Nanobody variants against a bacterial nitroreductase domain-containing protein: supplementary note on sequence changes and predicted binding

The target is a nitroreductase domain-containing protein from Bacteria, and the sequence shown may be one domain of it. Residues are numbered sequentially along each chain.

Target sequence: MKNTILDIFHRRYACHAFLPDRVIARTDLDIVLEAGRLSPSSFGLEQWKFVAVSKTTEKMALQAACFNQPQVGSASVVVVILAKTAELNPDSEYIARLMAREYPGRALAPALANYRAFHAATDVKAWSIAQCHIAAANMMTAAATLGLDTCAIGGFDPAAIKTLLGINSDRYEIALILPIGYCADLAPEKQRLPLSELVEYR

Starting nanobody sequence: QVQLQESGGGLVQPGGSLRLSCAASGSISSPNIMGWYRQAPGKQREPVAISLSSGYTNYAEPVKGRFTISRDNAQNKVYLQMNSLKPEDTAVYYCWLEDLVTREESWGQGTQVTVSS

Modelled complex:
């Protein structure tokens, strides 16, 4: 069990070119999306939405909006990860519904007060995007367990992507672009700083 | 409703050039994608080049560096400059538009490009 987990993290890497004619199975894509859905989130608010893009011309357009990074166009599917924004307003129906789920009964009123204070003191867009990266990390791990390859894309034009996909800018921001497929290249050997440089036991 | 009319096809020798034009008319909405597909005999129709109304462009790998897409948003025209033509570029070329609000696609009737000695 423990060694199998680390094998997955050695297997997973950033793919820079996919095999364009090799299509991932819909059942495998659904498992990857489920991993995103089941991810933890601050206040249990599930700040993400996933748009799975497989149409060739839409992937070509996404690639252009991702500054021509070739892994975007060559991937079998590109998952555009959206971060909720307007719905995170403390007075929204979304917050009312999800906070009641997370803090039932007498816990609800203090939880809502705490959330309102948190929201007022927080860069909400940046916070929402950070939650989406938790989902993205789980999705990349899940893809690796299925023998799929991924590449997290942080360099893109958000306005162009929102226009391409009909995304309402008042409700969503683009958190991350996640191409998924079968990599054309072999995984390189991982290079990481030594664990002793990264860890302090107390 | 959008209507697309292509022009500029023809017969050309290998290494030659052609410029395709497409005029879009009717109720053209923004944002949109305009571009070109092609279909060689016995093959599936494939994308060649796209131009988003925002100005971004992209190309299929076999034509990168040889073909250039451009558009005139004021006149709703799109162009495909095809340089260094090869026999494998022989196909019917179709102008194409996708409305990004409705997701409806519109197609021209096609123009033949033949690259032969």
């Amino acid at each position: 069990m423990k060694n199998t987990i680390l094998d997955i993290f050695h297997r997973r890497y950033a793919c820079h070119a996919f095999l364009p004619d090799r299509v991932i199975a819909r059942t495998d894509l659904d498992i990857v999306l489920e991993a995103g859905r089941l991810s933890p989130s601050s206040f249990g608010l599930e700040q993400w939405k996933f748009v799975a893009v497989s149409k060739t011309t839409e992937k070509m357009a996404l690639q252009a909006a991702c500054f021509n990074q070739p892994q975007v166009g060559s991937a079998s599917v590109v998952v555009v990860i959206l971060a909720k924004t307007a719905e995170l307003n403390p007075d929204s129906e979304y917050i009312a519904r999800l906070m009641a789920r997370e803090y039932p009964g007498r816990a609800l009123a203090p939880a809502l007060a705490n959330y309102r204070a948190f929201h007022a003191a927080t860069d909400v867009k940046a916070w929402s995007i950070a939650q989406c990266h938790i989902a993205a990390a789980n999705m990349m791990t899940a893809a690796a367990t299925l023998g799929l390859d991924t590449c997290a894309i942080g360099g893109f034009d958000p306005a162009a992507i929102k226009t391409l996909l009909g995304i309402n800018s008042d409700r969503y921001e683009i958190a991350l672009i996640l191409p998924i497929g079968y990599c054309a290249d072999l995984a390189p050997e991982k290079q990481r700083l030594p664990l002793s440089e990264l860890v302090e036991y107390r | 409703q959008v209507q697309l009319q292509e022009s500029g096809g023809g017969l050309v020798q290998p290494g030659g050039s052609l410029r395709l034009s497409c005029a879009a008319s009717g109720s053209i909405s923004s944002p949109n994608i305009m571009g070109w597909y092609r279909q060689a005999p016995g093959k599936q129709r494939e994308p060649v080049a796209i131009s988003l109304s925002s100005g971004y462009t992209n190309y299929a790998e076999p034509v990168k560096g040889r073909f250039t897409i451009s558009r005139d948003n004021a006149q709703n025209k799109v162009y495909l400059q095809m340089n260094s033509l090869k026999p494998e570029d022989t196909a019917v070329y179709y102008c194409w538009l996708e409305d990004l609000v409705t997701r409806e696609e519109s197609w021209g009737q096609g123009t033949q490009v033949t690259v032969s000695s």

All structures and binding outcomes described here were computed with a model; none was measured in the laboratory.

The first variant, L52F + N58H + Y59S, was built on the starting nanobody and changed three CDR2 residues. In the starting design, binder L52 packed against target A61. Binder N58 packed against target M60 and hydrogen-bonded to its backbone, while binder Y59 made only slight contact with M60. The predicted effect of L52F + N58H + Y59S on binding, judged against the starting design, was a large reduction. The model gave no reliable placement for the new side chains, so their contacts cannot be described. Because the three mutations were made together, the loss cannot be assigned to any one of them. The starting design remained the current lead.

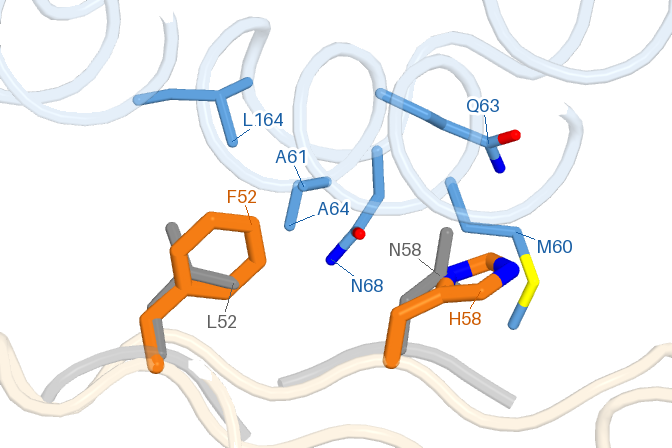
Close-up of L52F and N58H laid onto the earlier design's pose, with the old side chains in gray, the new ones in orange, and target residues M60, A61, Q63, A64, N68 and L164 in blue. In every panel, a dashed line is a polar contact in that particular model; only those that persist from model to model count as bonds in the text.

The next variant carried Y59L alone. Y59 lies in CDR2, at the margin of the interface, where its only target contact was a slight one with M60. Once the Y59L variant was adopted, the binder was predicted to bind the target more tightly, and this variant became the current lead. L59 touched M60 as lightly as the tyrosine had. Elsewhere, binder I50 gained packing against target T57, while binder P47 lost its packing against M60. These small exchanges do not clearly explain the gain.

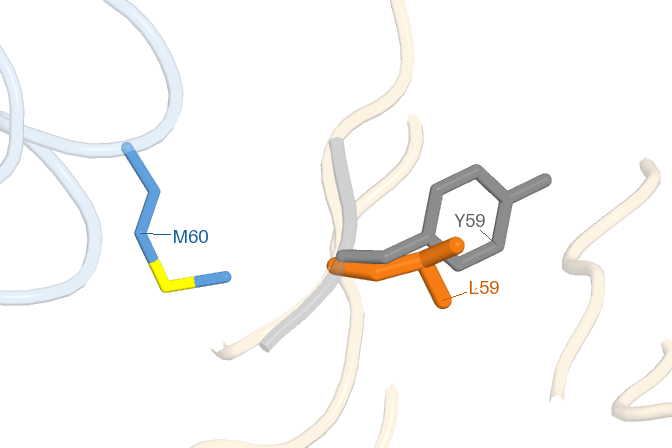
Close-up of Y59L, with target residue M60 drawn.

Y56K was then made in the current lead. Binder Y56, in CDR2, packed against target A64, A65, D157 and A160, and also hydrogen-bonded to D157. What Y56K did to binding, by the model's estimate, was weaken it, and the lead was kept. K56 packed against the same four residues and replaced the hydrogen bond with a salt bridge to D157. A positive charge beside an acidic residue is reasonable chemistry, so the listed contacts do not account for the loss.

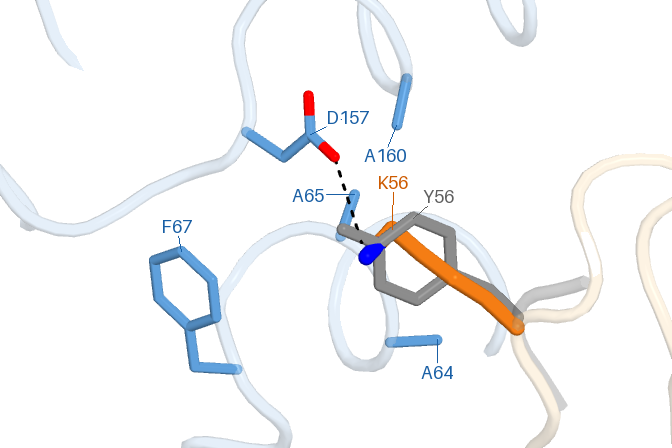
Close-up of Y56K, with target residues A64, A65, F67, D157 and A160 drawn.

The E98W variant changed a CDR3 residue. Binder E98 formed a salt bridge with target K55, although it also sat close to the like-charged E58 of the target. The expected effect of E98W on affinity was strongly detrimental, and the current lead was unchanged. No dependable pose was obtained for W98. A likely contribution is the loss of charge, since neutral tryptophan cannot form a salt bridge with K55.

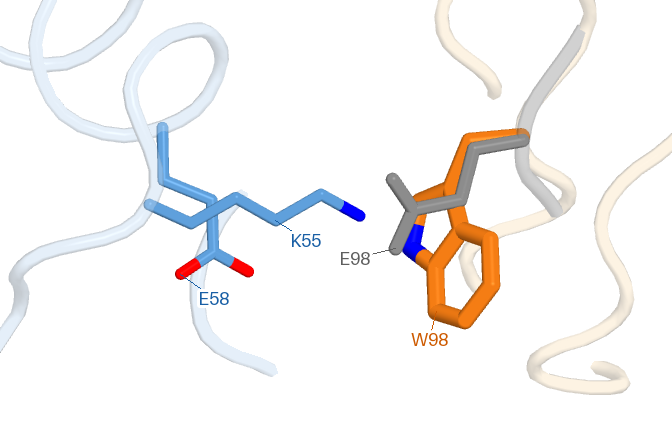
Close-up of E98W laid onto the earlier design's pose, with target residues K55 and E58 drawn.

Y56R returned to the CDR2 position whose tyrosine packed against A64, A65, D157 and A160 and hydrogen-bonded to D157. The model suggested that Y56R may render the binder less potent than the current lead, which was retained. R56 formed a salt bridge with D157 and a hydrogen bond to the backbone of A64, but its packing was limited to A64 and D157. The lost contact with A65 and A160 may have contributed. It cannot be a general explanation for this position, because K56 kept both contacts and was also predicted to be weaker.

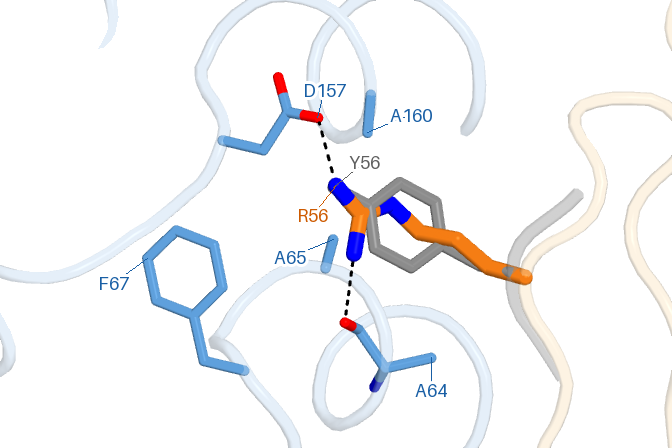
Close-up of Y56R, with target residues A64, A65, F67, D157 and A160 drawn.

The variant L52Y + L59F + E98Y combined two CDR2 mutations with one in CDR3. In the current lead, binder L52 packed against target A61, L59 grazed M60, and E98 held its salt bridge with K55 while lying near E58. Once L52Y + L59F + E98Y was made, the interaction with the target was predicted to be severely undermined, and the lead stood. None of the three new side chains was placed with confidence. Tyrosine at position 98 lacks the negative charge that paired with K55, which may have contributed, but this variant does not separate the three effects.

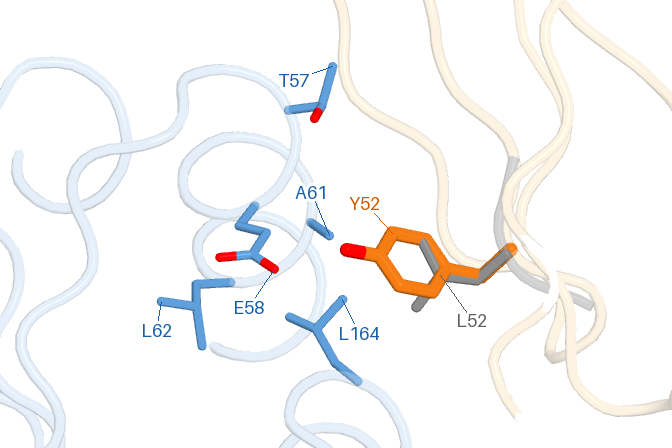
Close-up of L52Y laid onto the earlier design's pose, with target residues T57, E58, A61, L62 and L164 drawn.

N58L replaced a polar CDR2 residue with an apolar one of similar size. In the current lead, binder N58 packed against target M60, hydrogen-bonded to the M60 backbone and formed another hydrogen bond with Q63. The predicted effect of N58L on binding, judged against the current lead, was a large reduction, so the mutation was not carried forward. The model did not place L58 reliably. The probable reason is polarity: a leucine side chain cannot replace either hydrogen bond.

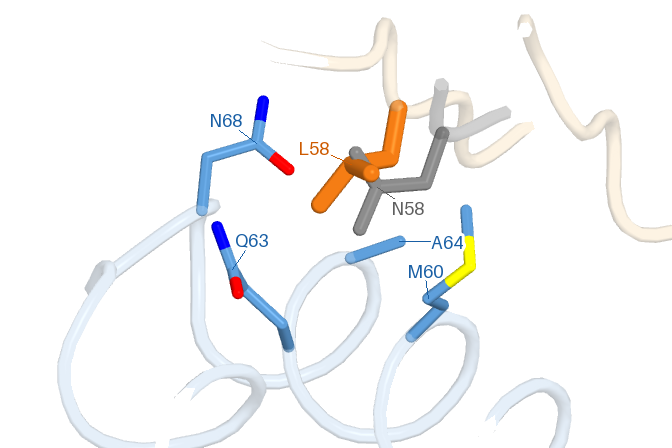
Close-up of N58L, with target residues M60, Q63, A64 and N68 drawn.

L52F was next made as a single mutation. Binder L52, in CDR2, packed against target A61. With the L52F variant adopted, the binder was predicted to bind the target much more loosely, and the current lead was kept. F52 had no trustworthy pose. The likely problem is size, with the bulkier aromatic ring poorly accommodated where leucine met a small alanine. This result also shows that L52F alone was enough for a large predicted loss, although it does not clear the mutations that accompanied it in the first variant.

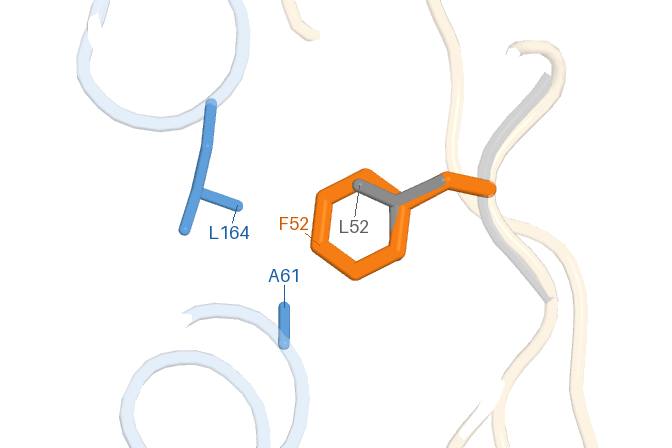
Close-up of L52F laid onto the earlier design's pose, with target residues A61 and L164 drawn.

Y56E placed a negative charge at the CDR2 position where tyrosine packed against A64, A65, D157 and A160 and hydrogen-bonded to D157. What Y56E did to binding, according to the prediction, was weaken it, and the lead did not change. E56 kept only the packing against A64 and lay close to D157. Repulsion between these two acidic side chains is a plausible cause, together with the lost packing.

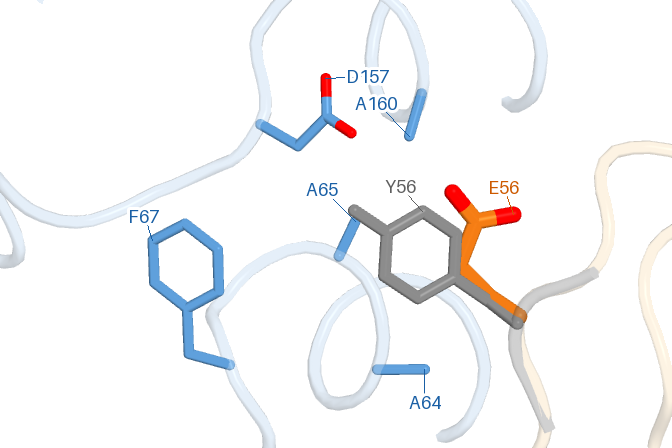
Close-up of Y56E, with target residues A64, A65, F67, D157 and A160 drawn.

L100M exchanged one apolar CDR3 residue for another. Binder L100 packed against target T163 and L164. The expected effect of L100M on affinity was strongly detrimental, and the current lead was retained. M100 kept contact with L164 but met E58 instead of T163. Binder I33 and L52 gained packing against L164, and P47 gained packing against M60, whereas binder R103 lost its hydrogen bond to the L164 backbone. That lost bond may have contributed, but such a mixed set of changes does not explain the size of the drop.

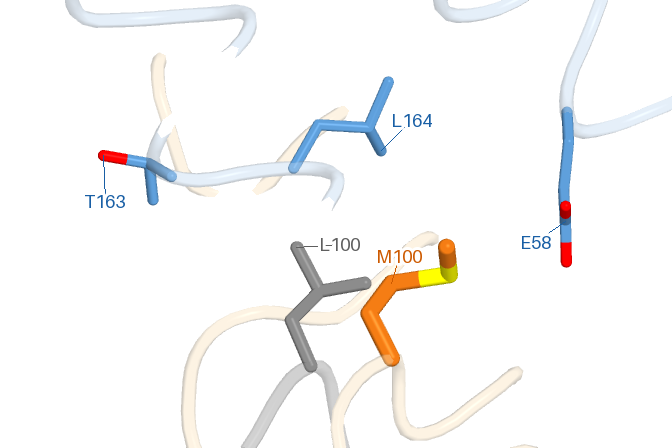
Close-up of L100M, with target residues E58, T163 and L164 drawn.

Y56P replaced the CDR2 tyrosine, with its packing against A64, A65, D157 and A160 and its hydrogen bond to D157, with proline. The model indicated that Y56P may render the binder far less potent than the current lead, which stayed in place. P56 packed only against A64. The small, apolar proline side chain cannot form the hydrogen bond to D157, and this probably added to the effect of the lost packing.

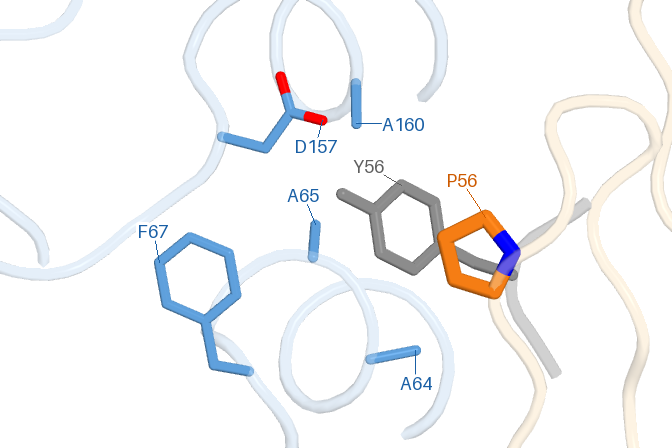
Close-up of Y56P, with target residues A64, A65, F67, D157 and A160 drawn.

Y56T put a small polar residue in the same place, again replacing the tyrosine that contacted A64, A65, D157 and A160 and hydrogen-bonded to D157. Once Y56T was made, the interaction with the target was predicted to be undermined, and the lead was unchanged. T56 packed only against A64. Threonine is polar but much smaller than tyrosine, so reduced reach is the likely reason.

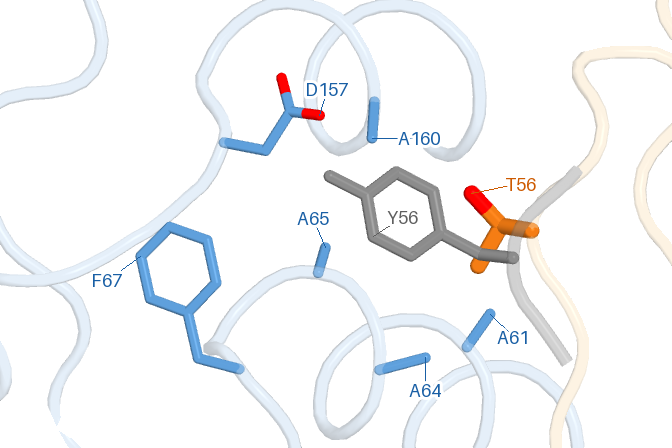
Close-up of Y56T, with target residues A61, A64, A65, F67, D157 and A160 drawn.

Y56E + R103K + E105Q joined a CDR2 mutation to two in CDR3. Binder Y56 made the contacts already described. Binder R103 formed a salt bridge with target E58, hydrogen-bonded to the backbone of L164 and L165, and packed against L165. Binder E105 formed a salt bridge with K55. The predicted effect of Y56E + R103K + E105Q on binding, judged against the current lead, was a large reduction, and the lead was kept. No new side chain was confidently placed. Y56E alone had already been predicted to weaken binding. Neutral glutamine cannot preserve the salt bridge to K55, but the separate contributions of R103K and E105Q remain unknown.

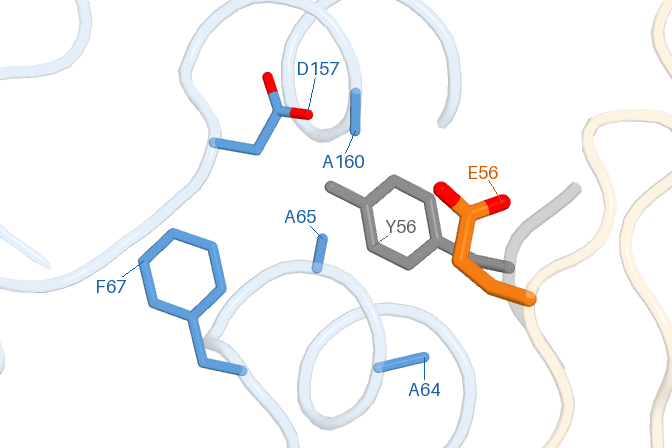
Close-up of Y56E, with target residues A64, A65, F67, D157 and A160 drawn.

Y56K + N58T + W96L changed two CDR2 residues and one in CDR3. Binder Y56 had its contacts with A64, A65, D157 and A160. N58 packed against M60 and hydrogen-bonded to its backbone and to Q63, and W96 packed against target T57. Once the Y56K + N58T + W96L variant was adopted, the binder was predicted to bind the target more tightly, and it became the current lead. K56 formed a salt bridge with D157 and packed against A64, D157 and A160. T58 packed against M60 and Q63 and hydrogen-bonded to N68 and to the backbone of M60 and A64. L96 still packed against T57. Around them, binder I33 gained packing against T57 and A61, and Y37 gained a hydrogen bond to the T57 backbone, while Y37, P47 and I50 lost packing against T57. Y56K alone had been predicted to weaken this same lead, so the gain probably depended on N58T, W96L or the combination. The variant does not show which.

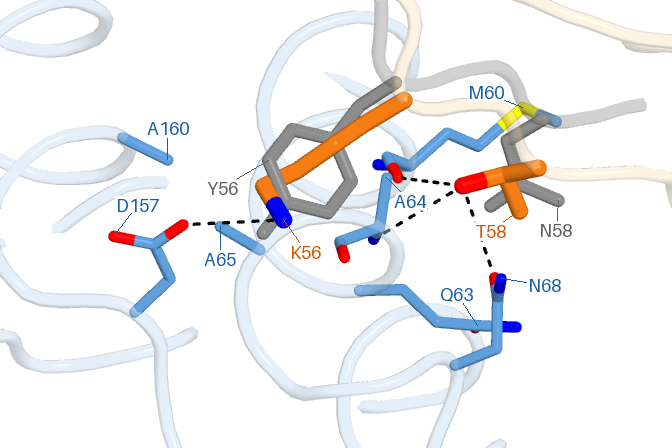
Close-up of Y56K and N58T, with target residues M60, Q63, A64, A65, N68, D157 and A160 drawn.

T57W changed the binder's own T57, in CDR2, which is distinct from T57 of the target. The binder residue's backbone hydrogen-bonded to target N68. What T57W did to binding, as modelled, was strengthen it, and the variant became the current lead. W57 kept the same backbone hydrogen bond, and no contact was listed for its new side chain. Nearby, binder T58 gained a hydrogen bond to Q63 and packing against A64 but lost its hydrogen bonds to the backbone of M60 and A64. Binder E61 gained packing against P70. The contacts therefore do not clearly explain the improvement.

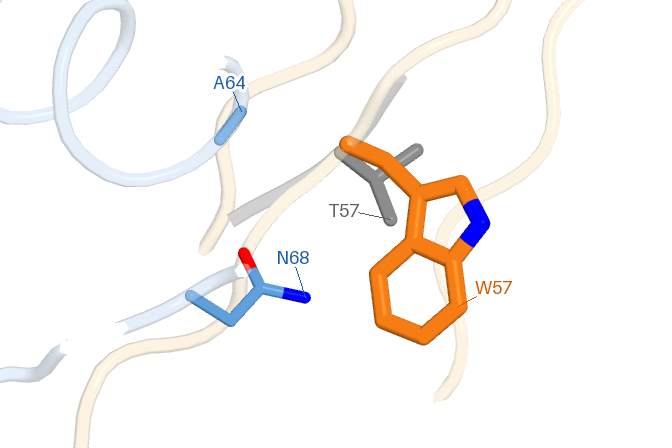
Close-up of T57W, with target residues A64 and N68 drawn.

This T57W variant was the overall best. It combined Y56K, T57W, N58T, Y59L and W96L, and its predicted binding was far better than that of the starting design.

Final nanobody sequence: QVQLQESGGGLVQPGGSLRLSCAASGSISSPNIMGWYRQAPGKQREPVAISLSSGKWTLAEPVKGRFTISRDNAQNKVYLQMNSLKPEDTAVYYCLLEDLVTREESWGQGTQVTVSS

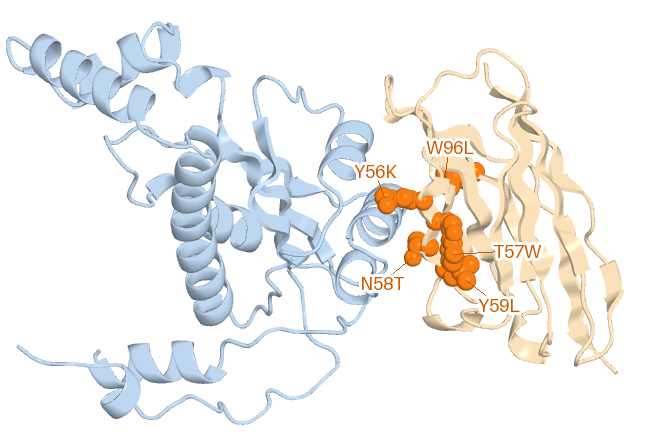
The whole final complex, with the target in pale blue, the binder in pale orange, and side chains that differ from the starting design shown as orange spheres.

For this target, the predictions favor a compact apolar residue at binder position 52, facing A61: L52F alone was strongly unfavorable, and L52Y appeared only in a variant that lost heavily. They also favor leucine at position 100, beside L164, since even the apolar change to methionine brought a large loss. Position 58 appears to need a polar side chain able to hydrogen-bond around M60, Q63 and N68. Asparagine and, within a combination, threonine served there, whereas leucine did not. Histidine was tried only in a losing combination and cannot be judged.

Near K55, the predictions favor an acidic residue at position 98 and advise against tryptophan. E105 also contacts K55, and R103 pairs with E58 and hydrogen-bonds to the backbone of L164 and L165. Keeping both is prudent, although neither was tested alone. Position 56 depends on context. With the other positions unchanged, tyrosine was favored over lysine, arginine, glutamate, proline and threonine, yet lysine, paired with D157, belongs to the best design. An acidic residue there is best avoided. Leucine at 59 and tryptophan at 57 were each favored as single changes, for reasons the contacts leave open, while the value of leucine at 96 was never separated from its companions.